Designing a minibinder against a Bro-N domain protein

A tyrosine stands out on one strand of the target, a Bro-N domain-containing protein from Bacteroidales. Its ring offers a surface for nonpolar side chains, and its hydroxyl can form hydrogen bonds. Variants of an 84-residue minibinder were compared at the site around it, each against the working design, meaning the best one so far. Every structure and every verdict on binding here came from computation, and none from experiment.

Target sequence, possibly one domain of the full protein: MEEGKVIIEAGDSGGVRISLKPAEDGSIWMSIAEIADIFFVGGASVERQVKKIFAEGDLQEYAVKKEKPIEYAPGKYGKLDYYNLNMIIMLAFRMNSPFCSMFREWICRRLTQKVSEQKIPIFLQIGKEQGVN

Starting binder sequence: SPLDRRLLRMAKARVNFVYKAQVGQLGRRVKAVTARLVEKDEERNIRRFLLEYRLSDGVVVRVLATVVLNRGGIPNISHRIIKN

Modelled complex:
Amino acid sequence: MEEGKVIIEAGDSGGVRISLKPAEDGSIWMSIAEIADIFFVGGASVERQVKKIFAEGDLQEYAVKKEKPIEYAPGKYGKLDYYNLNMIIMLAFRMNSPFCSMFREWICRRLTQKVSEQKIPIFLQIGKEQGVN
Amino acid sequence: SPLDRRLLRMAKARVNFVYKAQVGQLGRRVKAVTARLVEKDEERNIRRFLLEYRLSDGVVVRVLATVVLNRGGIPNISHRIIKN
């Protein structure tokens, strides 16, 4: 079965459409080549940033990486590393391309909208509420 | 047609970018590629191109590239490896 993917494609009016196409279990997993493709960056750049993210401890390999056997030619198999949505989002924030910028903006807009739709108490860490209210 | 030739070039460039990176991660190199139109659906604005890749280990791989034209004229391109 095919893995879930992030899709960035040409929109009807000349813009860009970003969508998530998760697998049946709700997951998204993409190889380095696929991530490089959607962000239009070099595969070596993606690989370098993945290594930095792990070395800095921002994400843990067991949580965001899996190895997947693939058929790269009929009857010929190899193993590729696949990365989940958490890593894909992190990578978009660490690389520079118009597509990375568009994806970052799209993520930020959705998160900002989700927060504004919730009633969440806000507490100021510096002052006491009686002084702020 | 001139449009079909343009779409073939775009599909070839896009698939080359992705496929060469993928096989390179597996220690292989693309030695040669050919591409030709194999399906045209004017009503749905779809074109399909067959790409044949010869790898450094002598394996020949067939890849089907699907191009969908939208109202803005900018194509969406996808691909898959054709199995035996």

In the starting model, the binder's first helix stretched from the target's helical residues I32, A33 and D37 to its strand residues I70, Y72 and L80. Several binder side chains gathered around that tyrosine, Y72, while others reached the target's E9 and A10.

Round 1 tried Q25R/N70L. On the binder's first helix, Q25 lay against the target's I32 and L80 and hydrogen-bonded to the backbone of A33, while loop residue N70 only brushed the target's A10, G11 and D12. The variant ranked lower and was dropped. It could not be placed reliably on the target, leaving no new contacts to interpret and no way to blame either mutation alone.

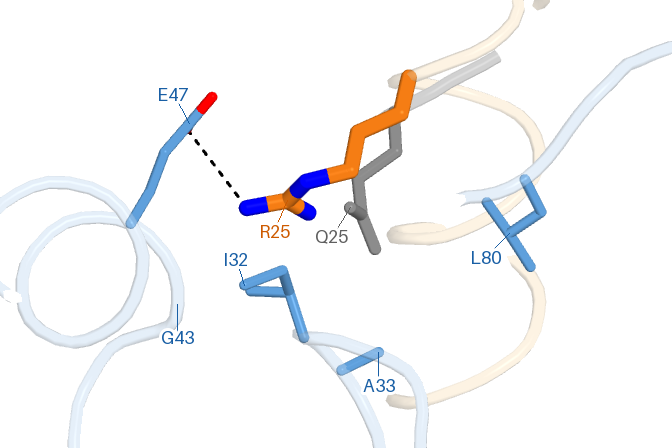
Q25R, with the old side chain in gray, the new one in orange, and target residues I32, A33, G43, E47 and L80 in blue. In every panel, a dashed line is a polar contact in that particular model; some don't hold up in repeat predictions, and the text doesn't count them.

Round 2 changed two binder loop residues with R28V/D57W. R28 had rested on the target's Y72 and hydrogen-bonded to it, and D57 had grazed the same residue. Predicted binding was about the same, so the working design stayed. Both new side chains lay against Y72, perhaps trading a polar interaction for nonpolar contact of similar value.

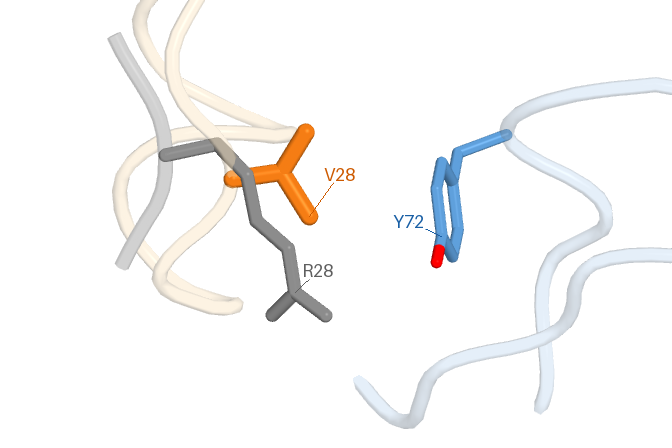
R28V beside the target's Y72.

In round 3, R28Y replaced the same arginine, with its hydrogen bond to Y72, by an aromatic residue. The ranking hardly moved, and the mutation was not kept. The new tyrosine both touched Y72 and hydrogen-bonded to it, apparently doing much the same job as arginine.

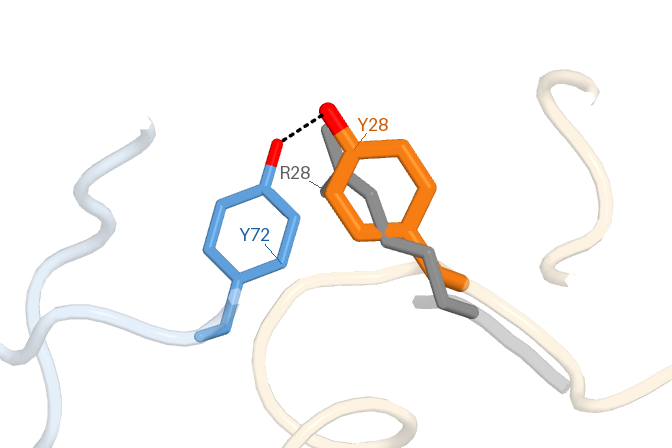
R28Y beside the target's Y72.

Round 4 made V61A, trimming a valine on the binder's third strand that touched the target's A73. This variant ranked about level with the working design and was set aside. Alanine still reached A73, which suggests that valine's extra methyl groups added little in this setting.

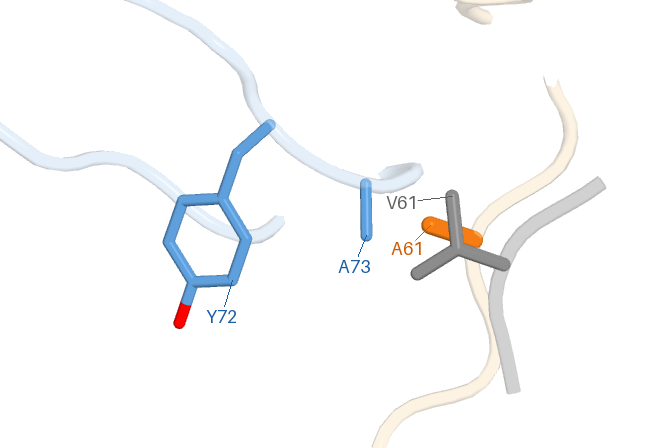
V61A with target residues Y72 and A73.

Round 5 tested N70S, at the loop position that skimmed the target's A10, G11 and D12. There was no appreciable change in predicted binding, and asparagine stayed. Serine made only glancing contact with A10 and G11, as might be expected of a small polar residue at the interface's edge.

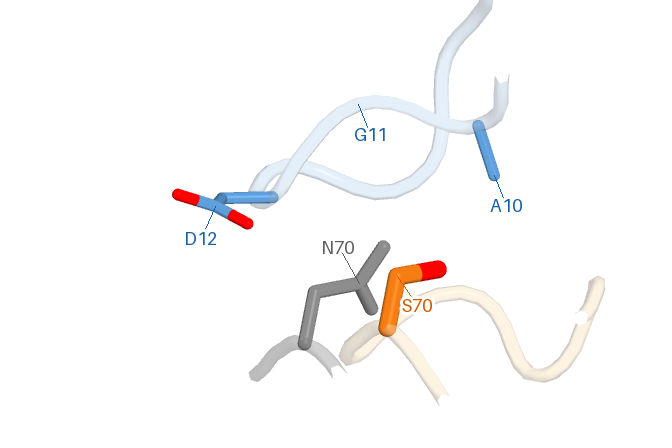
N70S near target residues A10, G11 and D12.

Round 6 introduced R28L, putting a nonpolar side chain in place of the arginine bonded to the target's Y72. It outperformed the starting binder in silico and became the working design. Leucine stayed against Y72, and the binder shifted: R14 gained contact with the target's F40 and the backbone of D37, and F17 reached V41, while Y19 lost its hydrogen bond to the Y72 backbone. Leucine's particular shape may have favored this pose, since neither tyrosine nor valine, the latter in a double mutant, had brought a gain.

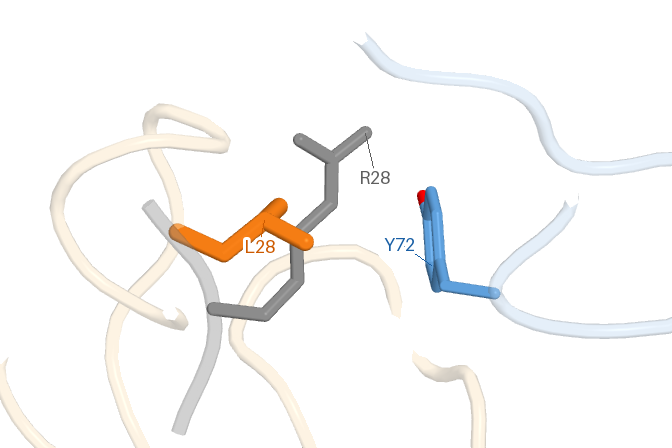
R28L beside the target's Y72.

Round 7 tried A21N, enlarging a binder helix residue that now sat against the target's G43. Predicted binding was weaker, so alanine remained. Asparagine touched A33 instead, and the binder lost hydrogen bonds from R14 to the D37 backbone and between the backbones of F17 and the target's G43. A polar amide may have fitted poorly here and displaced its neighbors.

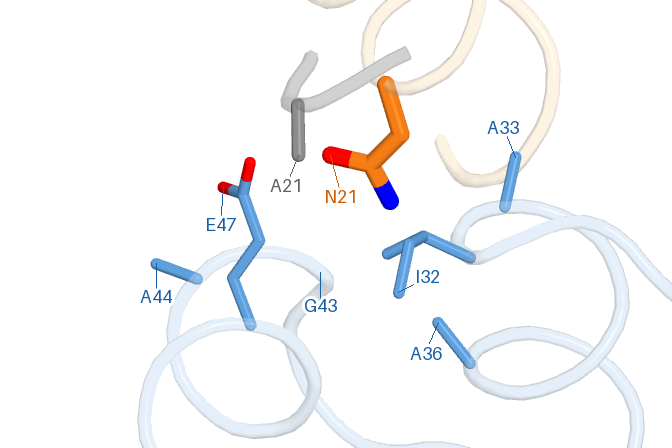
A21N among target residues I32, A33, A36, G43, A44 and E47.

In round 8, L26A shortened a helix leucine that nestled among the target's I70, Y72, G78 and L80. The variant ranked far lower and was discarded, with no dependable model of the complex. The likely reason is that a methyl group could not fill the nonpolar hollow that leucine had occupied.

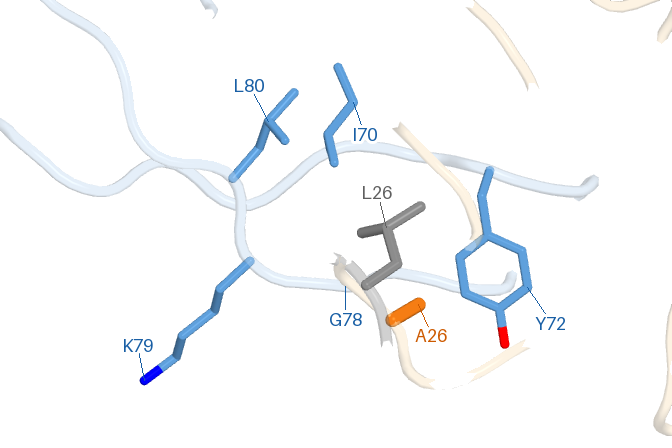
L26A with target residues I70, Y72, G78, K79 and L80.

Round 9 changed successive turns of the binder helix with F17K/A21F. F17 had covered the target's V41 and G42 and shared a backbone hydrogen bond with G43, which A21 also touched. Predicted binding was stronger, and both mutations were carried forward. K17 made only slight contact with V41 and G42, but F21 spread across I32, A33 and G43. Glycine and alanine leave room for a ring to lie close to the backbone, which may explain the gain, although neither mutation was tested alone.

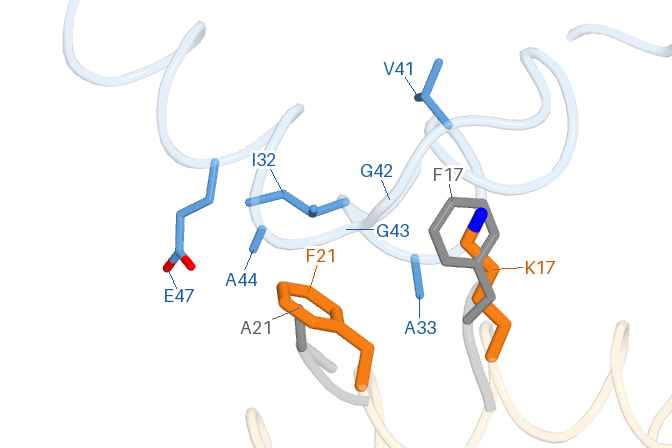
A21F and F17K with target residues I32, A33, V41, G42, G43, A44 and E47.

Round 10 tested R14M/H79R. The binder's R14 formed a salt bridge with the target's D37 and leaned on F40, while H79, on the fourth strand, hydrogen-bonded to D37. The pair underperformed in silico and was dropped. M14 kept the F40 contact, and R79 made its own salt bridge to D37. A positive charge supplied from the strand was apparently no substitute for the original arrangement.

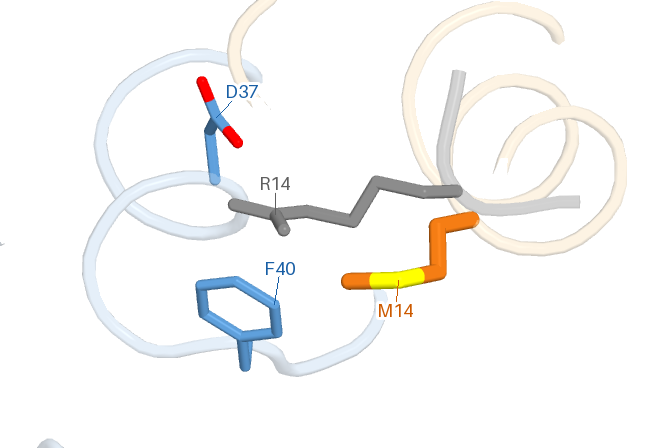
R14M with target residues D37 and F40.

Round 11 made F21S/V59F, replacing the ring over the target's I32, A33 and G43 and a third-strand valine against A73 and K76. The result ranked lower, and neither mutation was kept. Serine hydrogen-bonded to the target's E47 and F59 met A73 and P74, while the R14 salt bridge and H79 hydrogen bond to D37 disappeared. The new contacts probably could not make up for these losses and the missing ring.

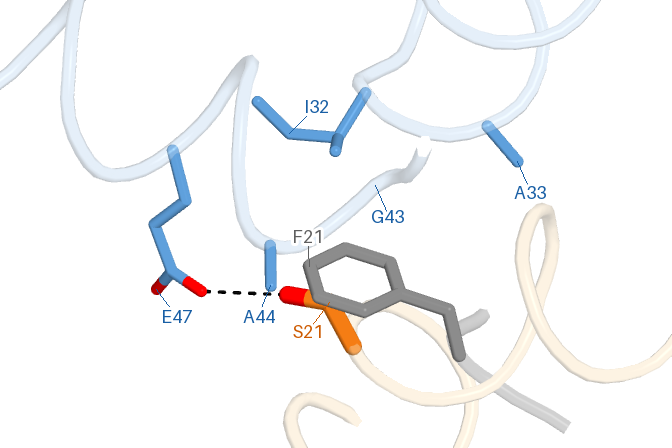
F21S among target residues I32, A33, G43, A44 and E47.

In round 12, V59L/N76S altered that same valine and a fourth-strand asparagine resting on the target's A10. Predicted binding weakened, leaving the working design in place. Leucine preserved the contacts with A73 and K76, whereas serine scarcely reached E9 and A10. That points to the shorter side chain at 76, though leucine may have contributed.

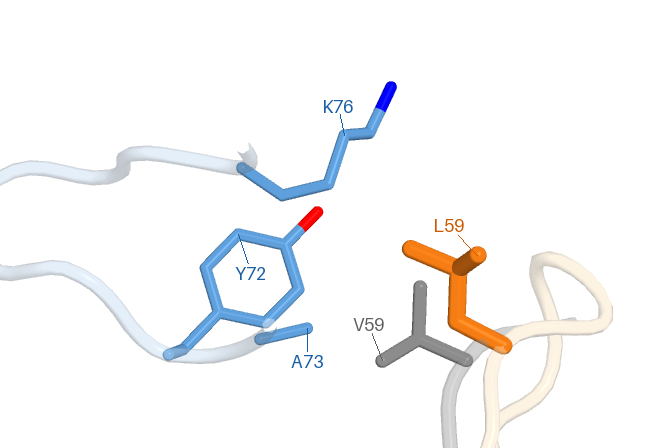
V59L near target residues Y72, A73 and K76.

Round 13 tried D57M, at a binder loop aspartate that by now hydrogen-bonded to the target's Y72. It underperformed in silico and was not adopted. Methionine found no lasting partner on the target, so the lost bond is a plausible cause. Replacing D57 had been tolerated in round 2, but that bond was then absent, and tryptophan made its own contact with Y72.

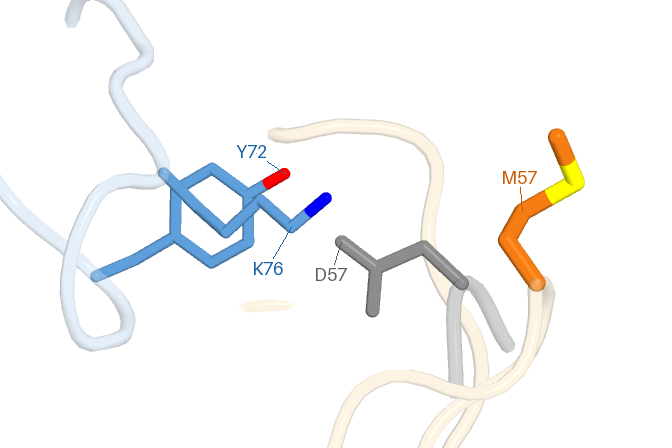
D57M near target residues Y72 and K76.

Round 14 introduced two tryptophans with K17W/L28W. K17 had lightly touched the target's V41 and G42, and L28 had sat against Y72. Predicted binding was much weaker, and the pair was rejected. W17 covered F40, V41 and G42, and W28 still met Y72, but the binder's L26 lost I70 and Y72, and F21 lost A33. One or both bulky rings may have pushed the helix out of its seat.

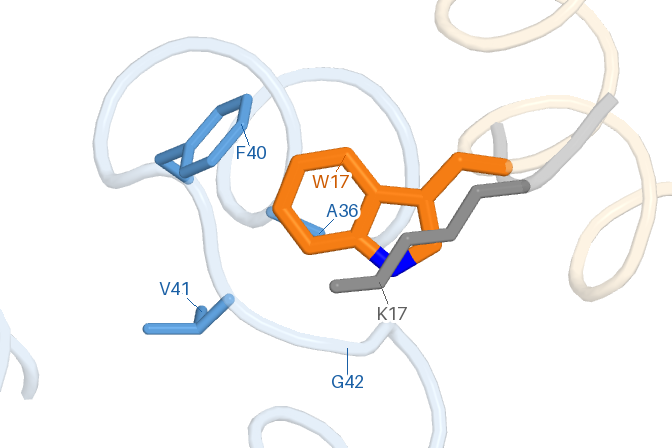
K17W with target residues A36, F40, V41 and G42.

Round 15 repeated V61A, with the valine now only grazing the target's Y72. The variant ranked far higher and became the working design. Alanine itself made faint contact with Y72 and A73. Elsewhere, the binder's F21 reached the target's E47, Q25 hydrogen-bonded to E47 and L26 met K79, although H79 lost its bond to D37. Less bulk on the strand may have let the helix settle more closely. The same mutation had made no real difference in round 4, so its value seems to have depended on those adopted since.

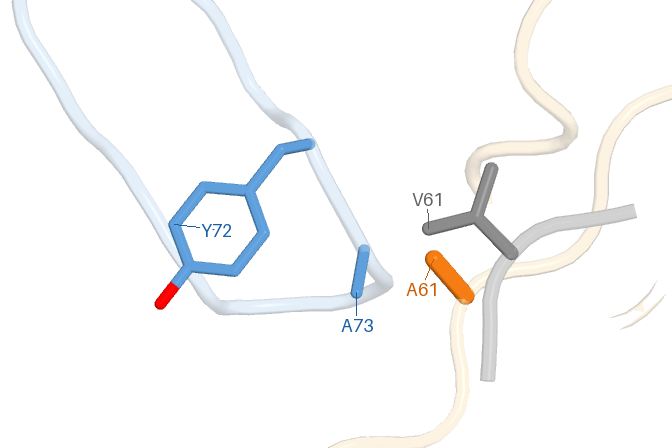
V61A with target residues Y72 and A73.

Round 16 tested V23F/K83I. On the binder helix, V23 had no consistent contact with the target, while K83, near the chain's end, lay against the target's E71. The pair outperformed the working design in silico and replaced it. I83 touched E71, A73 and P74, and F23 just brushed Y72. The binder's Q22 also gained a hydrogen bond to S31 and contact with A33, and H79 regained its bond to D37. Isoleucine plausibly suited the nonpolar alanine and proline, but the credit cannot be divided between the mutations.

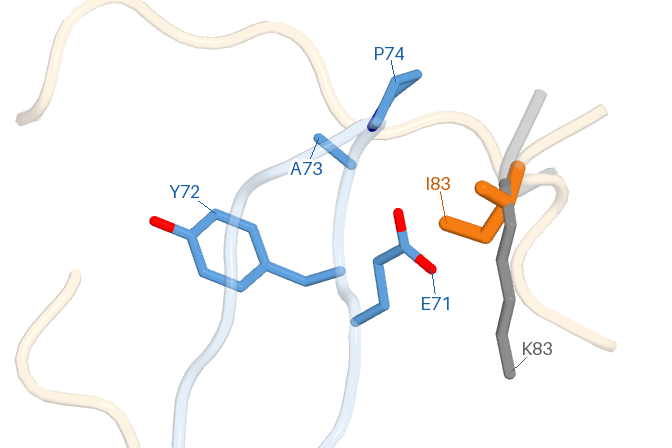
K83I with target residues E71, Y72, A73 and P74.

In round 17, F21I/F23L exchanged two rings for branched side chains. F21 had spanned the target's I32, A33, G43 and E47, and F23 had skimmed Y72. This variant ranked far lower and was discarded. I21 reached only A33 and G43, L23 made no sustained contact, and the binder's Q22 lost S31 and A33. Reduced coverage at 21 seems the likelier cause, suggesting that being nonpolar was not enough there.

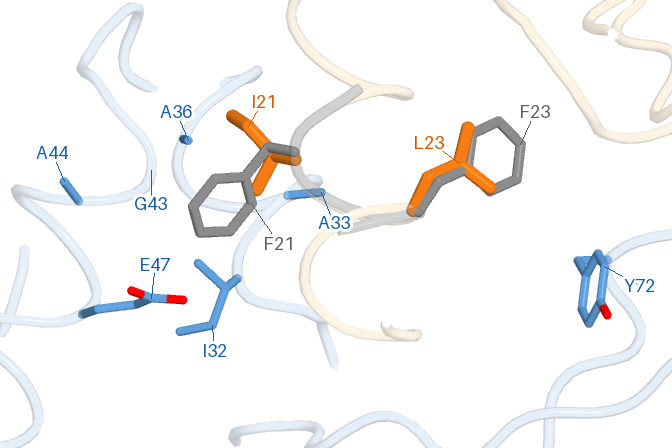
F21I and F23L with target residues I32, A33, A36, G43, A44, E47 and Y72.

Round 18 made L26I, swapping the leucine against the target's I70, G78, K79 and L80 for its isomer. Predicted binding was essentially unchanged, and leucine stayed. Isoleucine met Y72, G78 and L80. Taken with the alanine result, this suggests that nonpolar bulk mattered more here than exact branching.

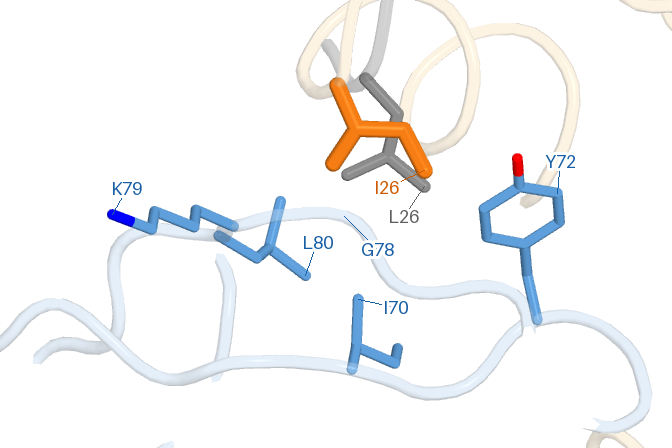
L26I with target residues I70, Y72, G78, K79 and L80.

Round 19 tried F21T/L28Y, replacing the ring across the target's I32, A33, G43 and E47 and the leucine on Y72. The pair underperformed in silico and was not kept. Y28 touched Y72 and added a hydrogen bond to it, but threonine reached only A33. The smaller footprint at 21 was probably costly again, though its effect was not isolated.

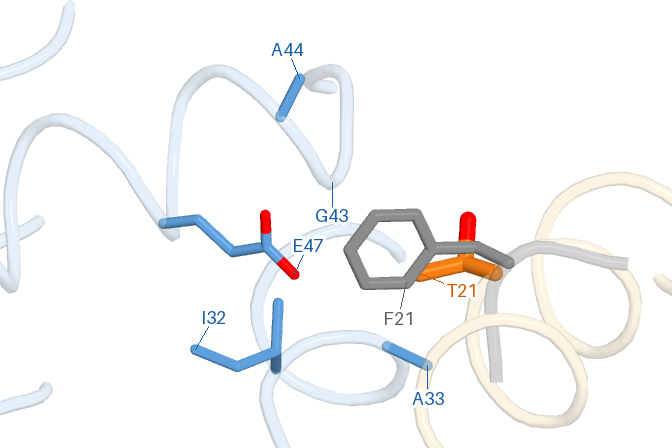
F21T among target residues I32, A33, G43, A44 and E47.

The best design overall was the one from round 16. It carried F17K/A21F/V23F/R28L/V61A/K83I, ranked far higher than the start, and had a confidently predicted interface.

Final binder sequence: SPLDRRLLRMAKARVNKVYKFQFGQLGLRVKAVTARLVEKDEERNIRRFLLEYRLSDGVVARVLATVVLNRGGIPNISHRIIIN

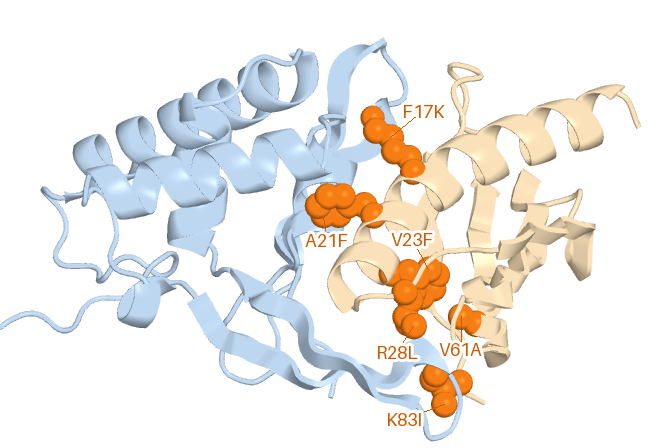
The final complex, with the target in pale blue, the binder in pale orange, and side chains that differ from the start as orange spheres.

For this target, the predictions favor a binder helix with two nonpolar anchors: phenylalanine at 21, across the target's I32, A33, G43 and E47, and leucine or isoleucine at 26, beside G78 and L80. Around the target's Y72 they favor leucine at 28 and a hydrogen-bonding aspartate at 57, supported in the final model by the binder's L55, V59 and I81. Nearby, they favor a small alanine at 61 once the earlier helix and loop mutations are present, and isoleucine at 83, tested only together with phenylalanine at 23. The preferred polar contacts join the binder's R14 and H79 to the target's D37, Q22 to S31, and N70 and N76 to the backbone of A10.

The predictions argue against cutting 26 down to alanine, placing polar or smaller side chains at 21, putting tryptophans at both 17 and 28, and moving the arginine that meets D37 from position 14 to 79. Several of those warnings rest on paired mutations, and each depends on its surroundings, so a side chain is best judged by its effect on the anchors as well as by the contacts it makes itself.